# A nanobody against a LuxR family response regulator

An exposed isoleucine sits among the arginines and lysines of a helix in the target, a LuxR family response regulator from Nitrospirota. The starting nanobody gathered several side chains around this greasy spot on a positively charged surface.

Target sequence: MSGTLAMDACQDLPPAKADVRILLADDHALLRRGLREFLRDFLVEDGLTPDIVETTSARHAIDHIRTGAWDLVILDLNLPDMPGLEVLRILKSLRPALPVLVVSIYAEEHYSARAIRAGALGYLTKERGPQELRLAVSRILQGGHYLPSPETEHSLDEGPHRNGSSPDTLPATLSDREIEVLQWIAQGRRLTEIAEQLNLSIKTVSTYRSRLLIKLGMRTTAELIRYALDQQLV

Starting nanobody: EVQLVESGGGLVQPGRSLTLSCAASGFSVEDYLVGWYRQAPGKQRELVAAILEDLINYADSVKGRFTISRDNAKNSIYLQMNSLRPEDTALYYCAANDSFIDYWYWGQGTQVTVSS

Predicted structure:
């Protein structure tokens, strides 16, 4: 034991197996690296051996989930190749029990209820600071949920939102499909392309666009695009 | 041809009521986003009320006073305007959106003037 231990302690030790494996999907390089380093530091401080795999695209995130075993996905809603809520739904379809924490620069009132309804176990913005990330990750890894405000929790059960009085956000509750269509419109996609992407008829997509116009009190696709950009949905 | 023909405008005293009508042809009001917009002199055209299926949206300035309705059999939309105020003075337009081609059809407008 002891003689073998001296050799094992030098440089021939195999890499330690990870106690927790986390997929971090975010295309903002500086932010993603800061999140990785913080996650690694506090998980090690908590006595875990983390394996944090980074990806910058929805397709690669989905491939990782299909082929590997994961304890947590940390997901940015703004990936370049697919709307983040659609990524979340695909991940939950592939792995229903897999915890997903959404971490976003978007305000909690706008997106947290939608993310939770789509199957996320928590939603966190960067303004909350690193201690909120630590709490959220720890709680979720222990089998809990992270809901950053009572208003967000309440929104899971409500119909039209009464407490959202901010006119620069979502003045009416948009459905998940309406948000998806809005995100594709904001990327400059034609209705035919959106219909193909979502496997819907062009009439159905056109109806969703009309629902967006009436719910948001807008007249034009240009207004929808500006709104989506102002709300950082793309 | 798509046509929208407004009627029912006029001069009324503050606090009184008025009903605007819009007869549509060339499309079914049941299937389209339709509504009322208004433009006061020197101001931009603004939403008053719109209806699509079971969804209705009112401008904040008219909520509780104005009611939009639709009669699918007559292919018409209506605006009931109660408790009229001088600031409601405007040219009122009926409008319909063809979301498939991202285009708005507009009527010629009917004038509503609220003054003593």
């Amino acid at each position: 034991m002891s003689g073998t231990l001296a050799m094992d302690a030098c440089q021939d030790l195999p890499p330690a197996k990870a106690d927790v494996r986390i997929l971090l999907a975010d295309d903002h390089a500086l932010l993603r690296r800061g999140l990785r380093e913080f996650l690694r530091d506090f998980l090690v401080e908590d006595g875990l051996t983390p394996d944090i795999v980074e990806t910058t695209s929805a397709r690669h995130a989905i491939d990782h989930i299909r082929t590997g075993a994961w304890d947590l996905v940390i997901l940015d809603l703004n990936l370049p190749d697919m709307p983040g809520l659609e990524v979340l739904r695909i991940l939950k379809s592939l792995r229903p029990a897999l915890p997903v924490l959404v971490v976003s620069i978007y305000a909690e009132e706008h997106y947290s209820a939608r993310a939770i309804r789509a199957g996320a176990l928590g939603y966190l913005t960067k303004e909350r600071g690193p201690q909120e990330l630590r709490l959220a990750v720890s709680r979720i890894l222990q089998g809990g949920h992270y809901l950053p405000s009572p208003e967000t929790e309440h929104s899971l059960d409500e119909g039209p939102h009464r407490n959202g009085s901010s006119p620069d956000t979502l003045p009416a509750t948009l459905s998940d499909r309406e948000i998806e269509v809005l995100q594709w419109i904001a990327q400059g996609r034609r209705l035919t392309e959106i219909a193909e992407q979502l496997n819907l008829s062009i009439k159905t997509v056109s109806t969703y666009r009309s629902r967006l116009l009436i719910k948001l009190g807008m007249r034009t696709t240009a207004e929808l695009i500006r709104y989506a950009l102002d709300q950082q949905l793309v | 041809e798509v046509q929208l023909v407004e009627s029912g405008g006029g001069l009324v005293q503050p606090g009184r009521s008025l009903t605007l009508s819009c007869a549509a042809s060339g499309f079914s009001v049941e299937d389209y986003l339709v509504g009322w917009y208004r433009q006061a002199p020197g101001k931009q055209r603004e939403l008053v009320a719109a209806i699509l299926e079971d969804l209705i949206n009112y401008a904040d300035s008219v909520k509780g006073r104005f009611t939009i309705s639709r009669d699918n059999a007559k292919n018409s939309i209506y605006l009931q305007m109660n408790s009229l105020r001088p600031e409601d003075t405007a040219l009122y337009y009926c409008a319909a959106n063809d979301s498939f081609i991202d285009y708005w059809y507009w009527g010629q407008g009917t004038q509503v003037t609220v003054s003593s």

Every structure and outcome here reflects a computed view of the interface, with nothing measured in a lab. Residues are numbered sequentially along each chain, without an antibody numbering scheme.

The isoleucine, target I214, met the binder's CDR1 and CDR2 loops, while CDR3 reached from target I202 across R209 to R219. Each variant was compared with the best design so far, called the parent sequence.

## Along the target's backbone

The first variant combined N to R at position 57 in CDR2 with W to F at position 104 in CDR3. Judged against the parent sequence, it conferred greatly diminished predicted binding. Binder N57 and W104 had hydrogen bonded to the target backbone at I214 and R219, respectively. The variant could not be placed reliably, and either substitution may have been responsible.

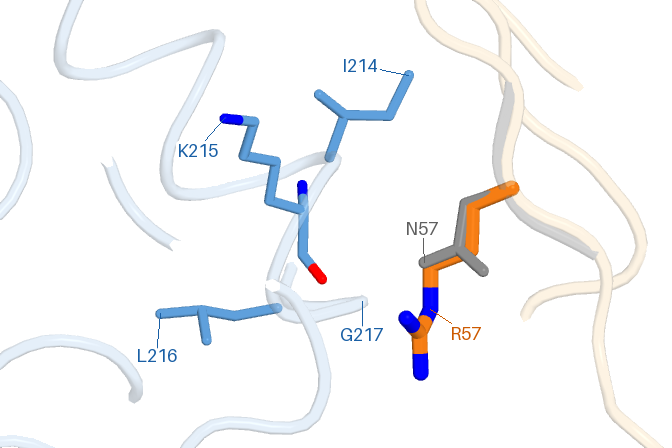
N to R at position 57, overlaid on the parent pose near target I214 and K215, with the old side chain gray, the new one orange and target residues blue. Here and below, any dashes link polar atoms that lie close in one sampled model; the discussion ignores those that don't recur across predictions.

Versus the parent sequence, W to Y at position 104 was predicted to bind worse. Tryptophan had both lain against target R219 and bonded to its backbone, whereas tyrosine gave no dependable pose. The smaller ring may be unable to do both jobs.

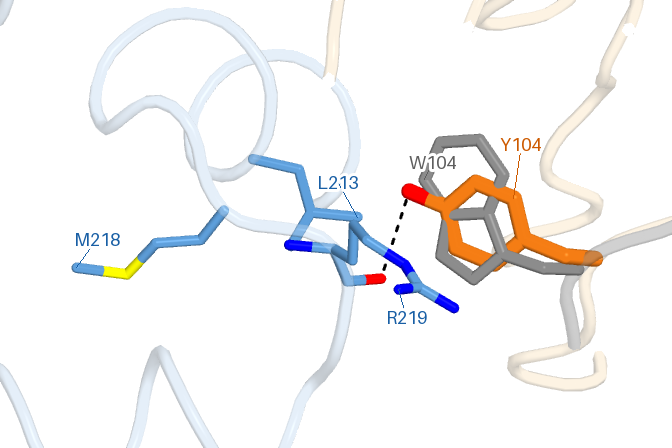
W to Y at position 104, beside target L213, M218 and R219.

## The helix face and CDR3

The computed verdict on L to I at position 55 in CDR2, together with N to H at position 97 in CDR3, was improved binding. Binder I55 kept leucine's contacts with target R211, I214 and K215. H97 settled against target L213, which asparagine had only grazed, and binder S99 gained a backbone hydrogen bond to target R209. Neither substitution was tested alone, and both were carried forward.

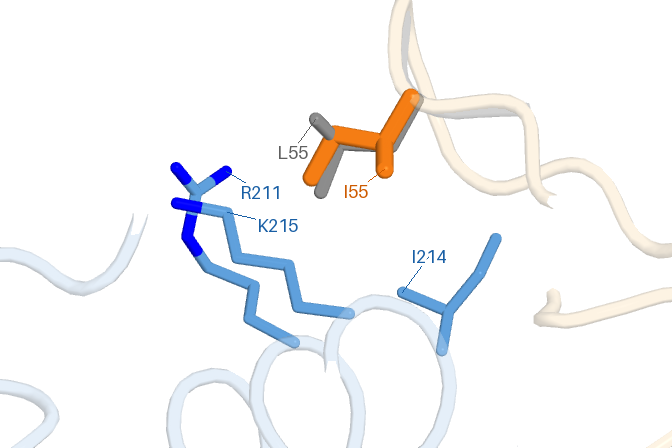
L to I at position 55, beside target R211, I214 and K215.

Versus this new parent sequence, the variant with F to M at position 100 in CDR3 was predicted to be the stronger binder. In the parent, F100 only brushed target S206 and R209. Methionine rested against target K203, and the pose shifted. Its flexible chain may fit the hydrocarbon stem of lysine more easily than a rigid ring does. M100 was kept.

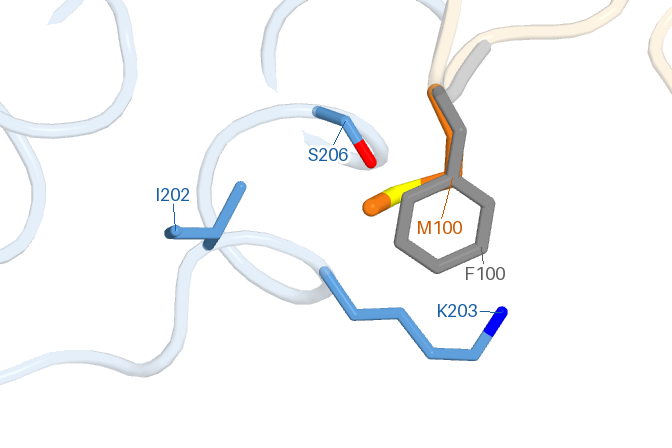
F to M at position 100, near target I202, K203 and S206.

The modelled effect of S to G at position 99 plus D to F at position 102, both in CDR3, was a large reduction in binding. Binder S99 had touched target S206, while D102 made a salt bridge to target R209 and a hydrogen bond to T221. No credible pose remained. Glycine may have loosened the loop, and phenylalanine cannot supply aspartate's polar bonds.

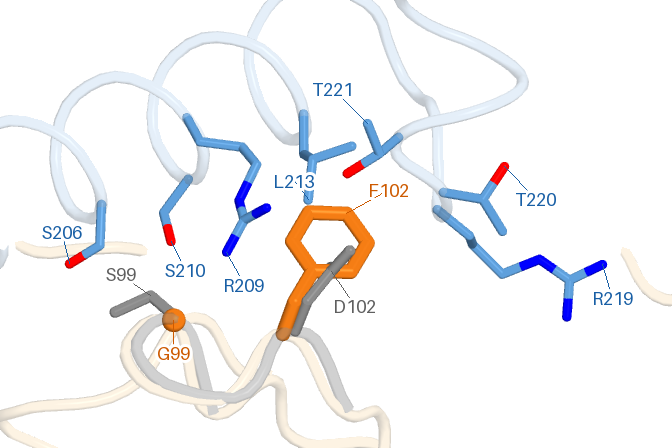
S to G at position 99 and D to F at position 102, overlaid on the parent pose near target S206, R209 and T221.

Judged against the parent sequence, D to E at position 102 conferred essentially no change in predicted binding. Glutamate preserved the contacts with target R209 and T221, and binder S99 added a hydrogen bond to R209. There was apparently room for a longer acid, but D102 stayed.

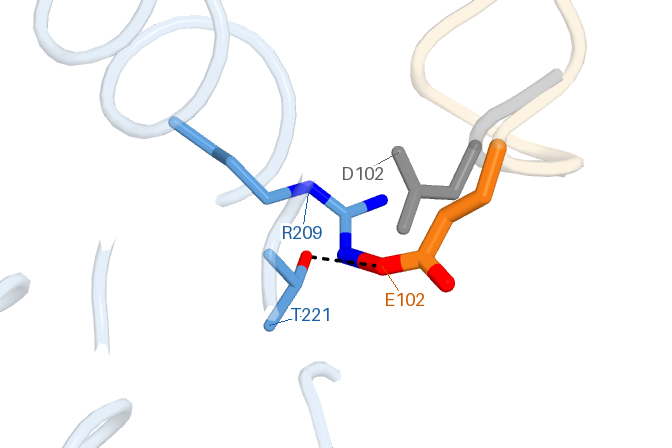
D to E at position 102, beside target R209 and T221.

## The hydrophobic patch and the neighboring loop

H to F at position 97 was predicted to bind far worse than the parent sequence. Histidine had leaned on target L213, but with phenylalanine the complex could not be modelled with confidence. Although a leucine neighbor might seem to invite a greasier ring, this space may need something smaller or more polar.

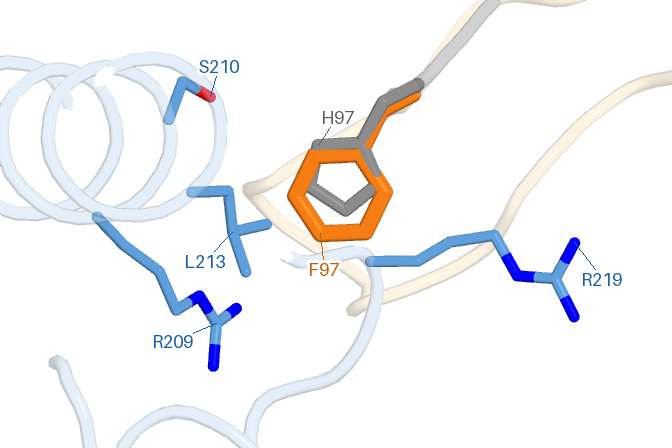
H to F at position 97, near target R209, S210 and L213.

The computed verdict on L to K at position 33 in CDR1 was sharply reduced binding. Binder L33 had covered target L213 and I214, and the lysine variant found no convincing pose. Burying a positive charge on a hydrophobic patch surrounded by basic residues was probably costly.

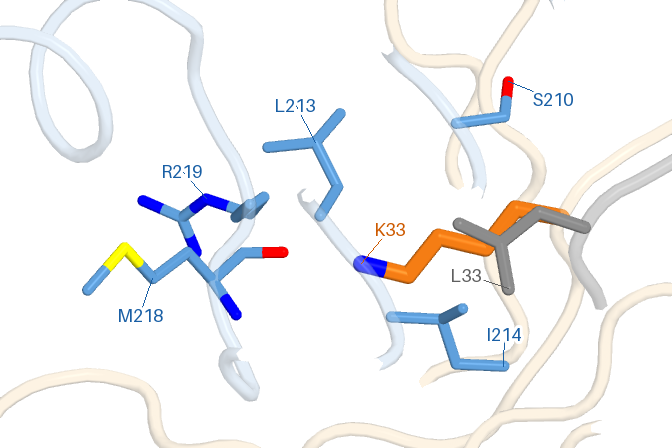
L to K at position 33, near target L213 and I214.

Versus the parent sequence, the variant with W to D at position 104 was predicted to be much the weaker binder. Aspartate still touched target R219 and formed a salt bridge with it, but lost tryptophan's bond to the backbone. Elsewhere, binder D102 lost its salt bridge to target R209, although H97, M100 and D102 all picked up contacts. A new charge pair apparently could not replace the broad indole ring and its hydrogen bond.

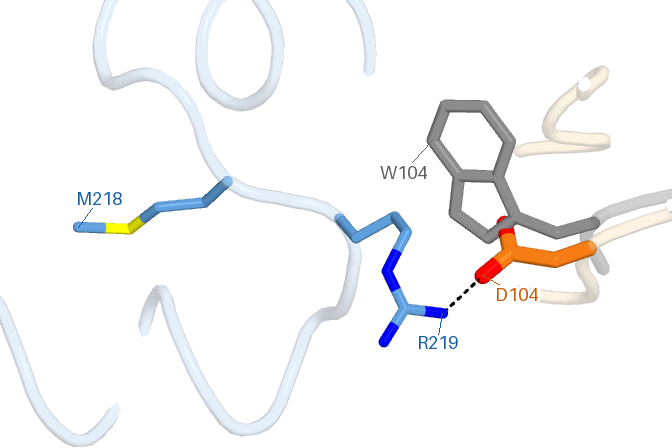
W to D at position 104, beside target M218 and R219.

The modelled effect of H to V at position 97 with M to L at position 100 was a steep reduction in binding. The parent residues had met target L213 and K203, respectively, and the variant had no trustworthy placement. Branched side chains may fit these spots poorly, though the two effects could not be separated.

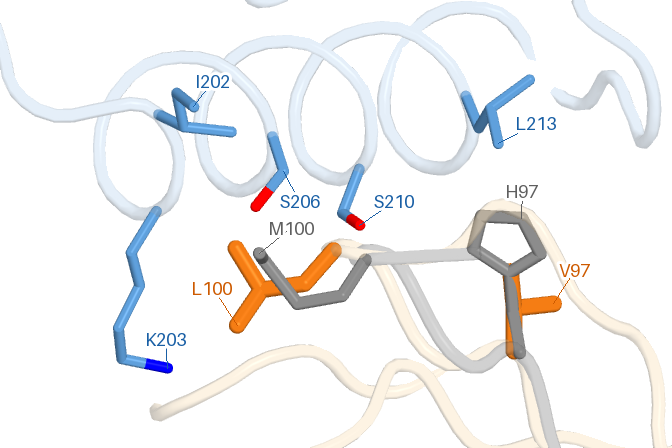
H to V at position 97 and M to L at position 100, overlaid on the parent pose near target K203 and L213.

## Around the middle of the helix

Judged against the parent sequence, I to L at position 51 in CDR2 conferred no appreciable change in predicted binding. Both side chains only skimmed target I214, which suggests little direct role at the interface. I51 was retained.

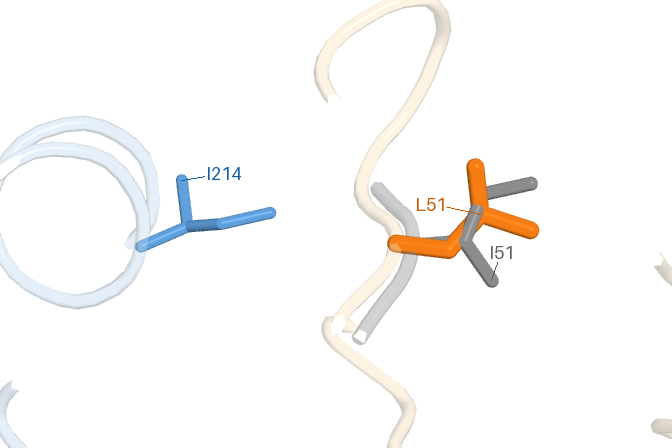
I to L at position 51, near target I214.

Versus the parent sequence, L to F at position 52 in CDR2 was predicted to bind better. Phenylalanine kept leucine's contacts with target S210, R211 and I214 and also reached T207, so the ring seems to cover the helix more fully. The pose shifted, with binder S99 gaining a hydrogen bond to target R209 and M100 meeting target S206. F52 joined the parent sequence.

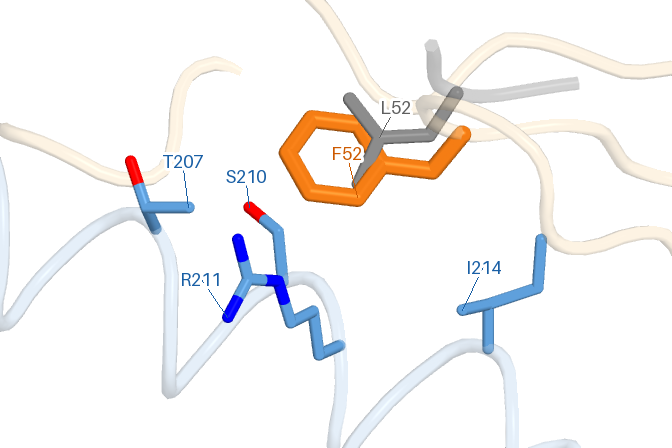
L to F at position 52, beside target T207, S210, R211 and I214.

The computed verdict on F to W at position 52 with N to S at position 57 was greatly reduced binding. Binder F52 had lain along the helix, while N57 touched target I214 and bonded to its backbone. No reliable pose emerged. Tryptophan may have been too bulky, serine too short, or both.

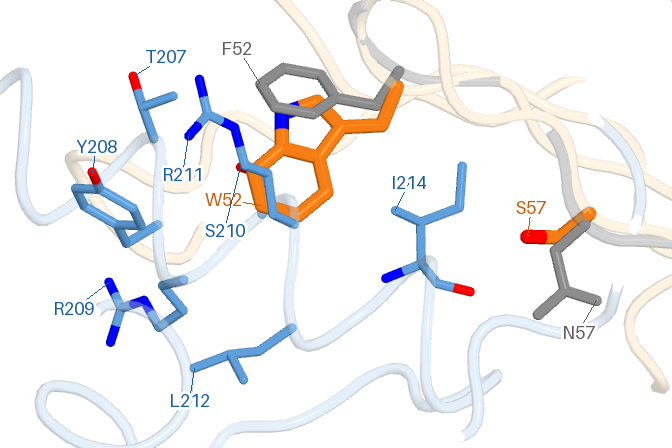
F to W at position 52 and N to S at position 57, overlaid on the parent pose near target T207, R211 and I214.

The variant pairing L to Y at position 33 with D to S at position 102 was predicted to be a far weaker binder than the parent sequence. Its placement was uncertain. Tyrosine may have crowded target L213 and I214, where leucine had fitted, while serine may have fallen short of aspartate's partners, target R209 and T221.

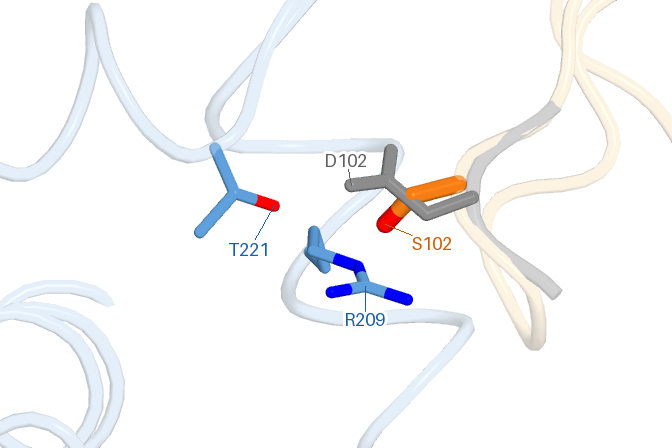
D to S at position 102, overlaid on the parent pose beside target R209 and T221.

The modelled effect of F to Q at position 52 was a large reduction in binding. Glutamine lost target T207 and made only glancing contact with S210, R211 and I214. Binder L33 also came away from target L213, and M100 from target K203, suggesting that hydrophobic packing at position 52 helped seat the other loops.

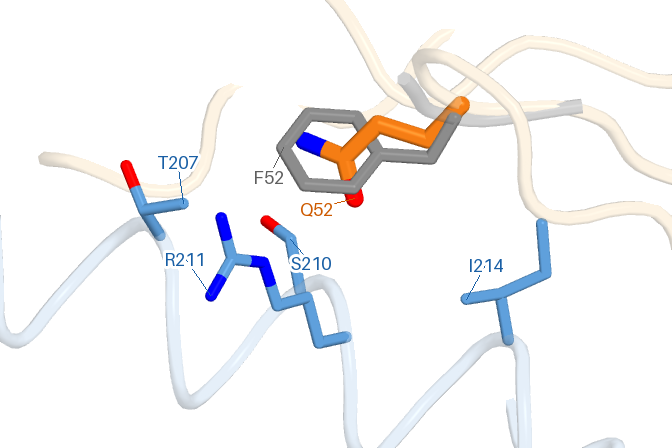
F to Q at position 52, near target T207, S210, R211 and I214.

## What this surface wants

The best design carried L to F at position 52, L to I at position 55, N to H at position 97 and F to M at position 100. It was predicted to bind far better than the starting nanobody, with moderate confidence in the modelled interface.

Final nanobody: EVQLVESGGGLVQPGRSLTLSCAASGFSVEDYLVGWYRQAPGKQRELVAAIFEDIINYADSVKGRFTISRDNAKNSIYLQMNSLRPEDTALYYCAAHDSMIDYWYWGQGTQVTVSS

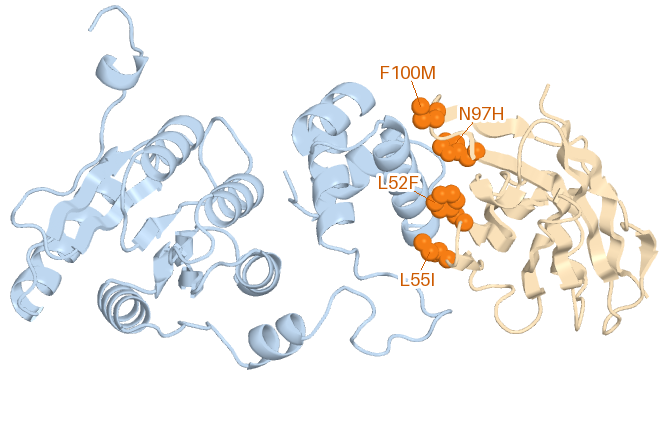
The whole final complex, with the target pale blue, the binder pale orange and side chains that differ from the start as orange spheres.

The predictions favor hydrophobic cover around target L213 and I214: leucine at binder position 33, phenylalanine at 52 and an aliphatic side chain at 55. Beside these, the best model keeps binder E53 paired with target R211 and N57 bonded to the target backbone.

In CDR3, they favor histidine at 97 against target L213, methionine at 100 along target I202, K203 and S206, and tryptophan at 104 against target R219. Either acid appears to suit position 102, although the final model holds D102 through packing and a hydrogen bond, without the earlier salt bridge. Binder S99 adds hydrogen bonds but, like N57, was never changed alone.

The predictions argue against lysine at 33, glutamine at 52, phenylalanine at 97 and smaller replacements for W104. Basic as this surface is, they favor keeping a well-fitted ring against target R219 over trading it for a salt bridge.